Interviewer: What chemical problem does this site pose?

Designer: The target, a transposase family protein from Hugenholtzia roseola, presents helices bearing hydrophobic and polar side chains beside an arginine-rich stretch. A binder has to cover greasy surface while accommodating positive charge. All structures and binding outcomes here are computed rather than measured.

Interviewer: The target sequence is: MDFSLFISQMQDPRRRVGQRYPFDAMMWMIFLSIACGYESSRKMASFCKAQEDLFVRHFKLKHGVPSHVTFHSLLFHLNSHLFCDAF

The starting nanobody is: QVQLVESGGGLVQAGGSLRLSCAASRRDLVYFDMAWFRQAPGKEREFVAKISVDGRFTTYGDSVKGRFTISRDNAEYLVYLQMDSLKPEDTAVYYCAAMLPFREDVDESLVDYWGQGTQVTVSS

Computed backbone of the complex, before any changes:
Amino acid sequence: MDFSLFISQMQDPRRRVGQRYPFDAMMWMIFLSIACGYESSRKMASFCKAQEDLFVRHFKLKHGVPSHVTFHSLLFHLNSHLFCDAF
Amino acid sequence: QVQLVESGGGLVQAGGSLRLSCAASRRDLVYFDMAWFRQAPGKEREFVAKISVDGRFTTYGDSVKGRFTISRDNAEYLVYLQMDSLKPEDTAVYYCAAMLPFREDVDESLVDYWGQGTQVTVSS
Repeated sequence: MDFSLFISQMQDPRRRVGQRYPFDAMMWMIFLSIACGYESSRKMASFCKAQEDLFVRHFKLKHGVPSHVTFHSLLFHLNSHLFCDAF
Repeated sequence: QVQLVESGGGLVQAGGSLRLSCAASRRDLVYFDMAWFRQAPGKEREFVAKISVDGRFTTYGDSVKGRFTISRDNAEYLVYLQMDSLKPEDTAVYYCAAMLPFREDVDESLVDYWGQGTQVTVSS
């Protein structure tokens, strides 16, 4: 199972409309940050900010890359039964 | 469980101002988008304002845009609604809400926790 398929199984497709950051983009940014040794929300935000043009162009991000608070909130919700309801 | 407690409501004359506050009982408030909704007598509850988890993005209902300002203080676990240039049409019960983050939409189905509400009455 590739990572893209794994992400698609975590998200209700009907909830894609209205996302400030596409869920698949957020999961890829987390995955790539961890793979490069950036394992905290602050480090993830710094990693993505340093590569902002790349991530914005590739994922078509309307609002730039997420802040560390946004990554922290996402990581919190990934451990919660409410995750599926949001995504 | 998150408990949300609103304060600052009351009676004010048209053209006046009020500031509503919302306090969370738990520190997890910092992981939610926060919003205000209101319900006037005989009407459905309507969206007023929302602020993103990090404070970077705000959204306002059309009827309050330019007059109301939402803000948050994550260090103190507080959310505010500054209401200026109040009109009799703003009379309602105002509810603080914790909403699922990372979304631009403001649908009530995205609310995880509601406050009990605080009454705002604007006399003409």

How do they meet?

Designer: Numbering each chain sequentially, binder F102 in CDR3 lies against target M26, T70 and L74. In CDR1, Y31 rests on target H72, S73 and F76, while D33 forms a salt bridge with target R20.

Interviewer: How does F32Y+R103S affect binding?

Designer: Predicted binding strengthens, making this the running best. In CDR1, Y32 keeps phenylalanine's contact with target H77. In CDR3, S103 hydrogen-bonds to the target backbone at V17, where arginine reached R15. Removing positive charge near target arginines may help, but neither swap is isolated.

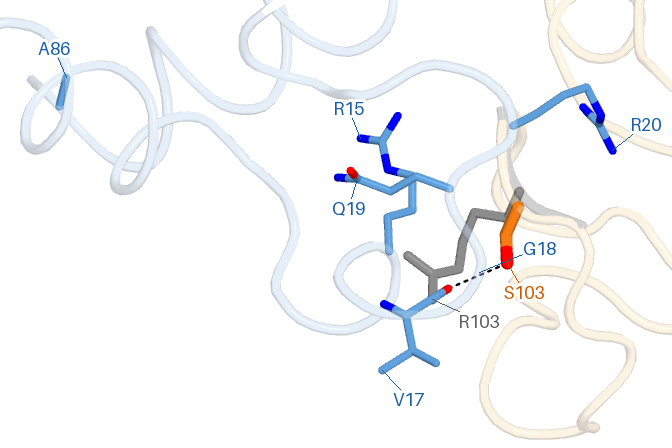
R103S, with the old side chain gray, the new one orange and target residues, including R15, V17 and R20, blue. Throughout, dashed lines are the polar contacts of just the one model drawn; the description keeps to bonds found in a majority of the models.

Interviewer: What would you anticipate from adding D28E+D112Y?

Designer: A predicted improvement, and both carry forward. Either acid at CDR1 position 28 touches target F76. CDR3 position 112 trades a salt bridge with target R14 for packing against M1 and L5 and a hydrogen bond to Q9. The ring plausibly covers hydrophobic surface, though the credit belongs to the pair.

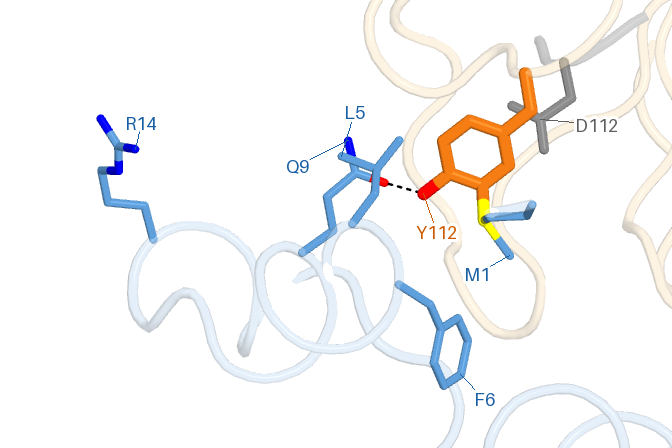
D112Y beside target M1, L5, Q9 and R14.

Interviewer: Is Y31R+F57E stronger or weaker than the running best?

Designer: Far weaker in the prediction, so it is dropped. Binder Y31 lay along the target helix carrying F76, and F57 in CDR2 against target R20 and H63. Losing both rings may be costly, but the variant cannot be placed reliably, so its contacts are unknown.

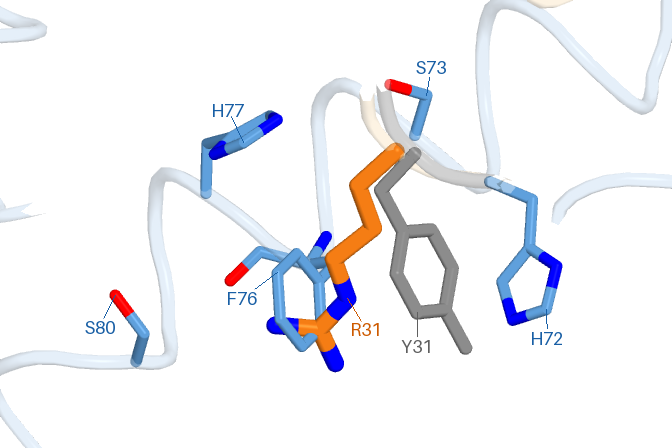
Y31R laid onto the earlier design's pose, near target H72, S73, F76 and H77.

Interviewer: Would F102L bind better or worse?

Designer: Much worse, as modelled, so phenylalanine stays. Leucine preserves the backbone hydrogen bond with target R20 and still touches M10, M26 and L74, but no longer reaches F6, T70 or S73. This pocket apparently needs the ring's size and shape as well as its hydrophobicity.

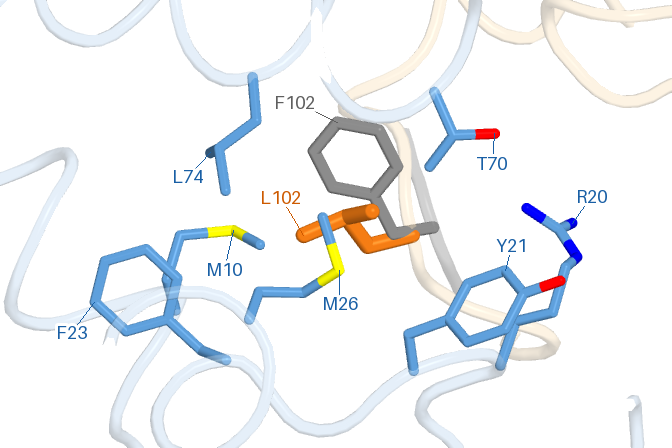
F102L among target M10, M26, T70 and L74.

Interviewer: Evaluate E28D+Y112A: better, worse or equivalent?

Designer: A far worse predicted binder, and neither swap is kept. The shorter D28 loses steady contact with target F76, while A112 retains target M1 but gives up L5 and Q9. Lost reach at either position could be responsible.

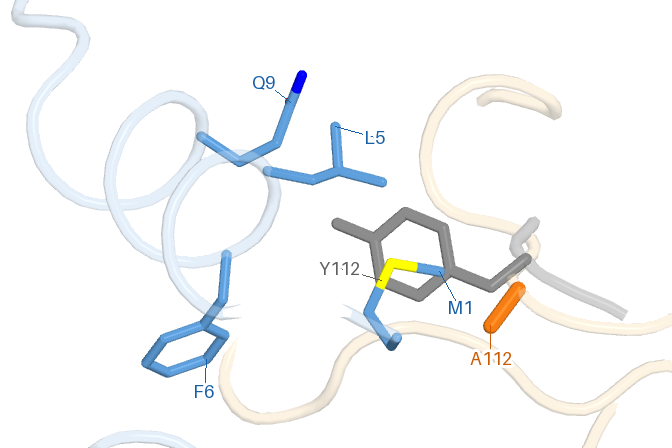
Y112A beside target M1, L5 and Q9.

Interviewer: What impact does S52R have?

Designer: Computed binding falls sharply, so serine remains. This CDR2 residue only grazes target R20. Arginine would bring bulk and like charge toward it, a plausible problem, although there is no dependable model of the complex to confirm that.

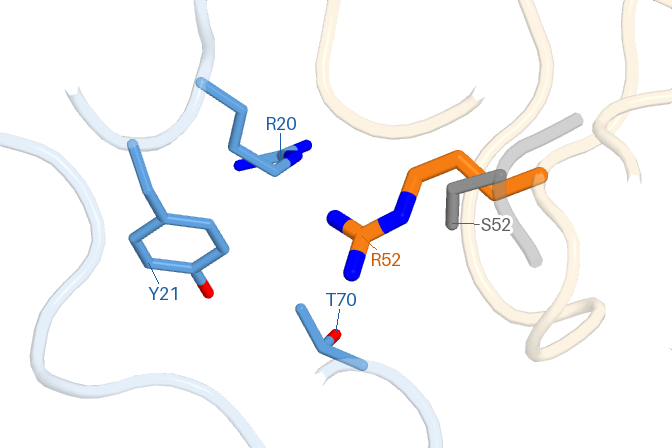
S52R near target R20, Y21 and T70.

Interviewer: What would you expect from E104D?

Designer: An improvement in predicted binding, giving a new running best. This CDR3 residue keeps its backbone hydrogen bond with target G18 and exchanges a hydrogen bond to H63 for a salt bridge with R20. The shorter side chain seems to position its carboxylate better for that arginine.

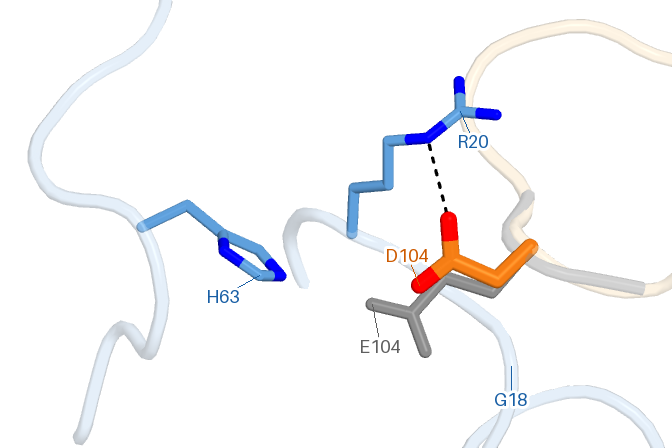
E104D with target G18, R20 and H63.

Interviewer: Does D104Y then make a stronger binder or a weaker one?

Designer: A weaker one, by prediction, so aspartate stays. Tyrosine lies against target R20 and restores the H63 hydrogen bond, but forfeits the salt bridge. Both glutamate and tyrosine reach target H63 and both trail aspartate, suggesting that pairing with R20 matters more.

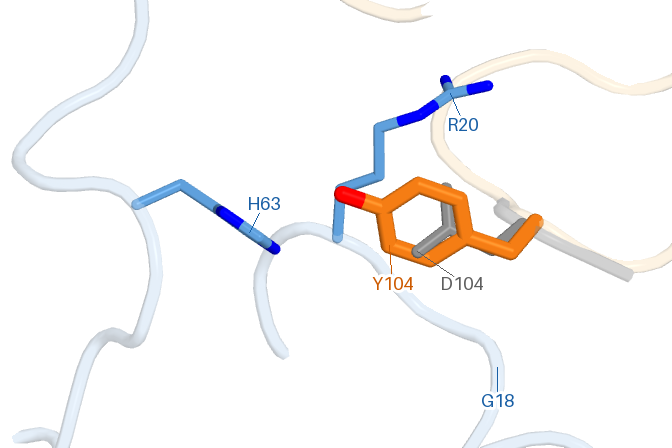
D104Y with target G18, R20 and H63.

Interviewer: Would D33E bind better or worse than the running best?

Designer: Far worse, as computed, and it is discarded. The salt bridge with target R20 survives, but binder Y31 and F102 both lose packing against target H77. Accommodating the longer acid may shift the surrounding interface, even with the charge unchanged.

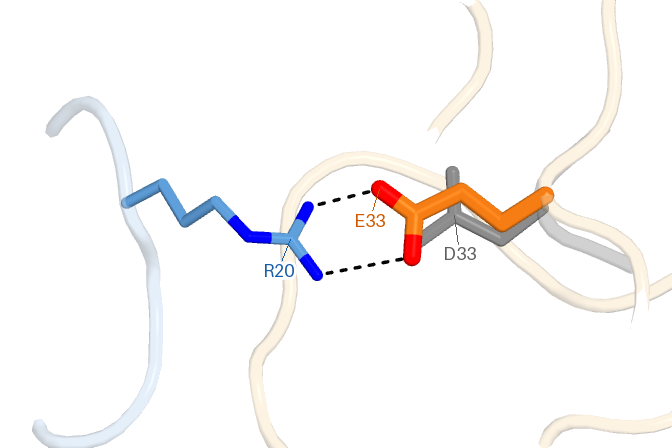
D33E beside target R20.

Interviewer: How would you rate F57R?

Designer: A much worse predicted binder, so F57 stays. Arginine still contacts target R20 and H63, even hydrogen-bonding to the latter, but puts positive charge close to R20. Neighbouring binder R56 also loses hydrogen bonds to target Y21 and H63. Repulsion probably contributes, as may losing the ring, which the earlier glutamate also lacked.

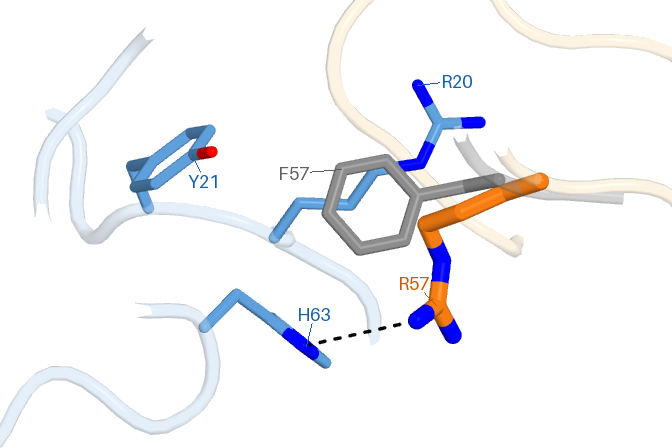
F57R near target R20, Y21 and H63.

Interviewer: What does L110W do to binding?

Designer: Predicted strength drops steeply, and leucine is retained. Either side chain at this CDR3 position touches target R15, but with tryptophan, binder D105 loses its salt bridge to that arginine, and L100 and P101 lose some packing. The bulky ring may disturb the loop.

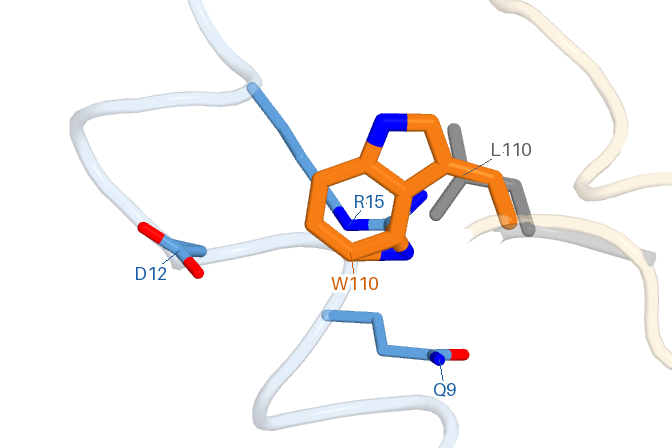
L110W near target Q9, D12 and R15.

Interviewer: What outcome would you anticipate for M34R?

Designer: A computed improvement, and it joins the running best. Neither residue at this CDR1 position makes steady contact with the target. Elsewhere, binder Y31 gains a hydrogen bond to target H72, while L100 and P101 lose contact with target F6. These contacts do not clearly explain the gain.

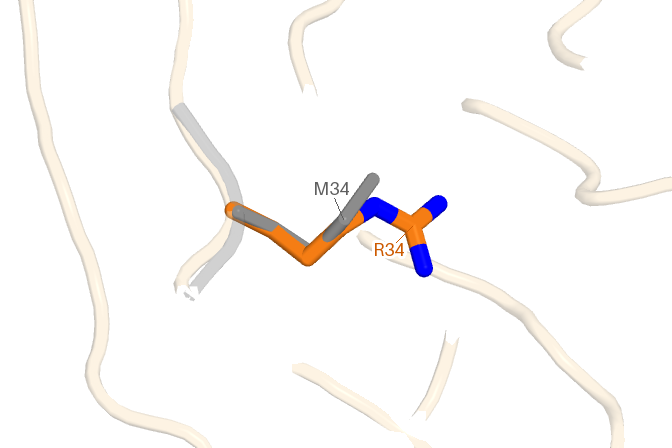
M34R, with no target residue close enough to be drawn.

Interviewer: Which describes R56N+Y112H, stronger or weaker?

Designer: Far weaker in the model, so both are rejected. CDR2 position 56 only brushes the target before and after. H112 keeps target L5 and hydrogen-bonds to Q9 but loses M1, as do binder L100's packing and Y32's hydrogen bond. A looser hold on that end of the target may matter, though this round cannot separate the swaps.

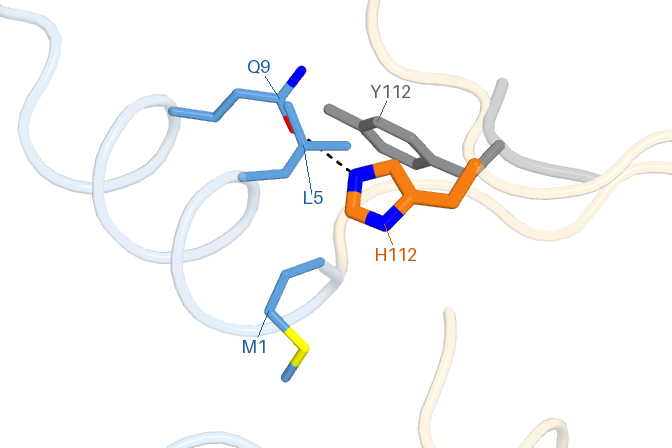
Y112H beside target M1, L5 and Q9.

Interviewer: Would V53F+S103R bind better or worse?

Designer: Far worse, by prediction, leaving the running best unchanged. V53 in CDR2 touched target S73, and the backbone of S103 hydrogen-bonded to target R20. The variant has no trustworthy placement, so crowding at 53 and charge repulsion at 103 remain guesses.

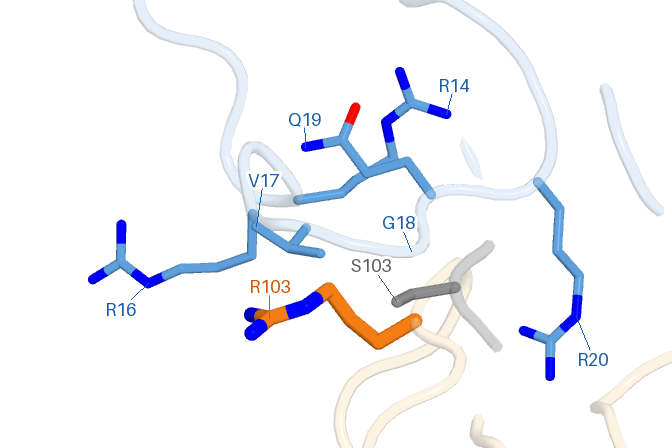
S103R near target R14, R16 and R20.

Interviewer: Evaluate S52Y+L100H against the running best.

Designer: A much worse modelled binder, also set aside. Y52 gains packing and a hydrogen bond with target R20, but binder F57 loses its contact there. In CDR3, H100 touches target Q9 and M10, where leucine touched M1 and Q9, and binder F102 loses target M26. Either swap may be displacing useful contacts.

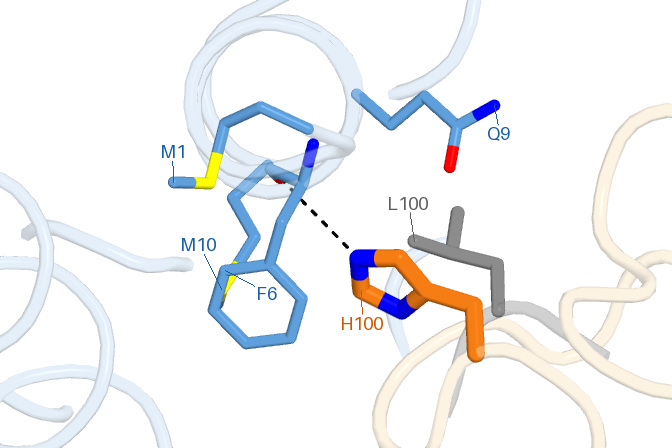
L100H among target M1, F6, Q9 and M10.

Interviewer: How does S103Y affect binding?

Designer: Predicted strength decreases, so serine stays. Tyrosine adds packing against target M10, R15, G18 and Q19, with hydrogen bonds to Q19 and the Q9 backbone. However, binder D105 loses its salt bridge with target R15. A small residue may leave its neighbours better placed, which could outweigh the extra contacts.

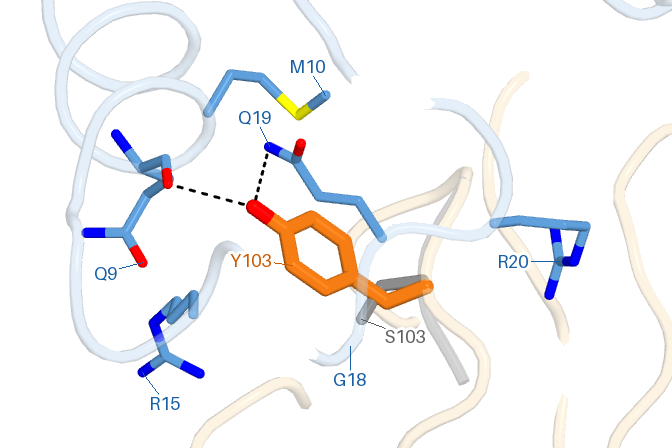
S103Y among target Q9, M10, R15 and Q19.

Interviewer: Which design is best overall?

Designer: The one carrying D28E+F32Y+M34R+R103S+E104D+D112Y. It has a confidently modelled interface and is predicted to bind far better than the start.

Its sequence is: QVQLVESGGGLVQAGGSLRLSCAASRRELVYYDRAWFRQAPGKEREFVAKISVDGRFTTYGDSVKGRFTISRDNAEYLVYLQMDSLKPEDTAVYYCAAMLPFSDDVDESLVYYWGQGTQVTVSS

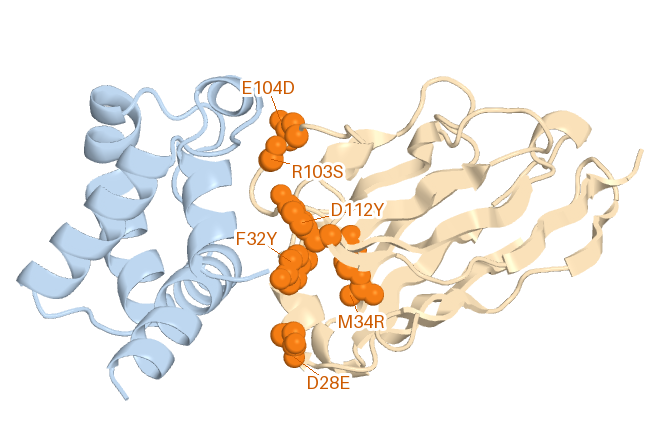
The final complex, with the target pale blue, the binder pale orange and side chains that differ from the start as orange spheres.

Interviewer: What does this target want from a binder?

Designer: The predictions favor an aromatic core supported by precisely placed acids. Binder F102 fills the pocket around target M10, M26 and L74, and Y31 lies along the helix from target H72 to H77. Short aspartates at binder positions 33 and 104 pair with target R20, with binder F57 alongside, while D105 pairs with target R15.

At the edges, they favor binder Y32 and Y112 over target M1, and E28 against target F76, though these were only changed in pairs. They also prefer a small serine at binder position 103, leucine at 110 and, for unclear reasons, arginine at 34.

They disfavor adding positive charge near target R20 and, in the binder, shrinking F102, lengthening the acids at 33 or 104, or adding bulk at 52, 103 or 110.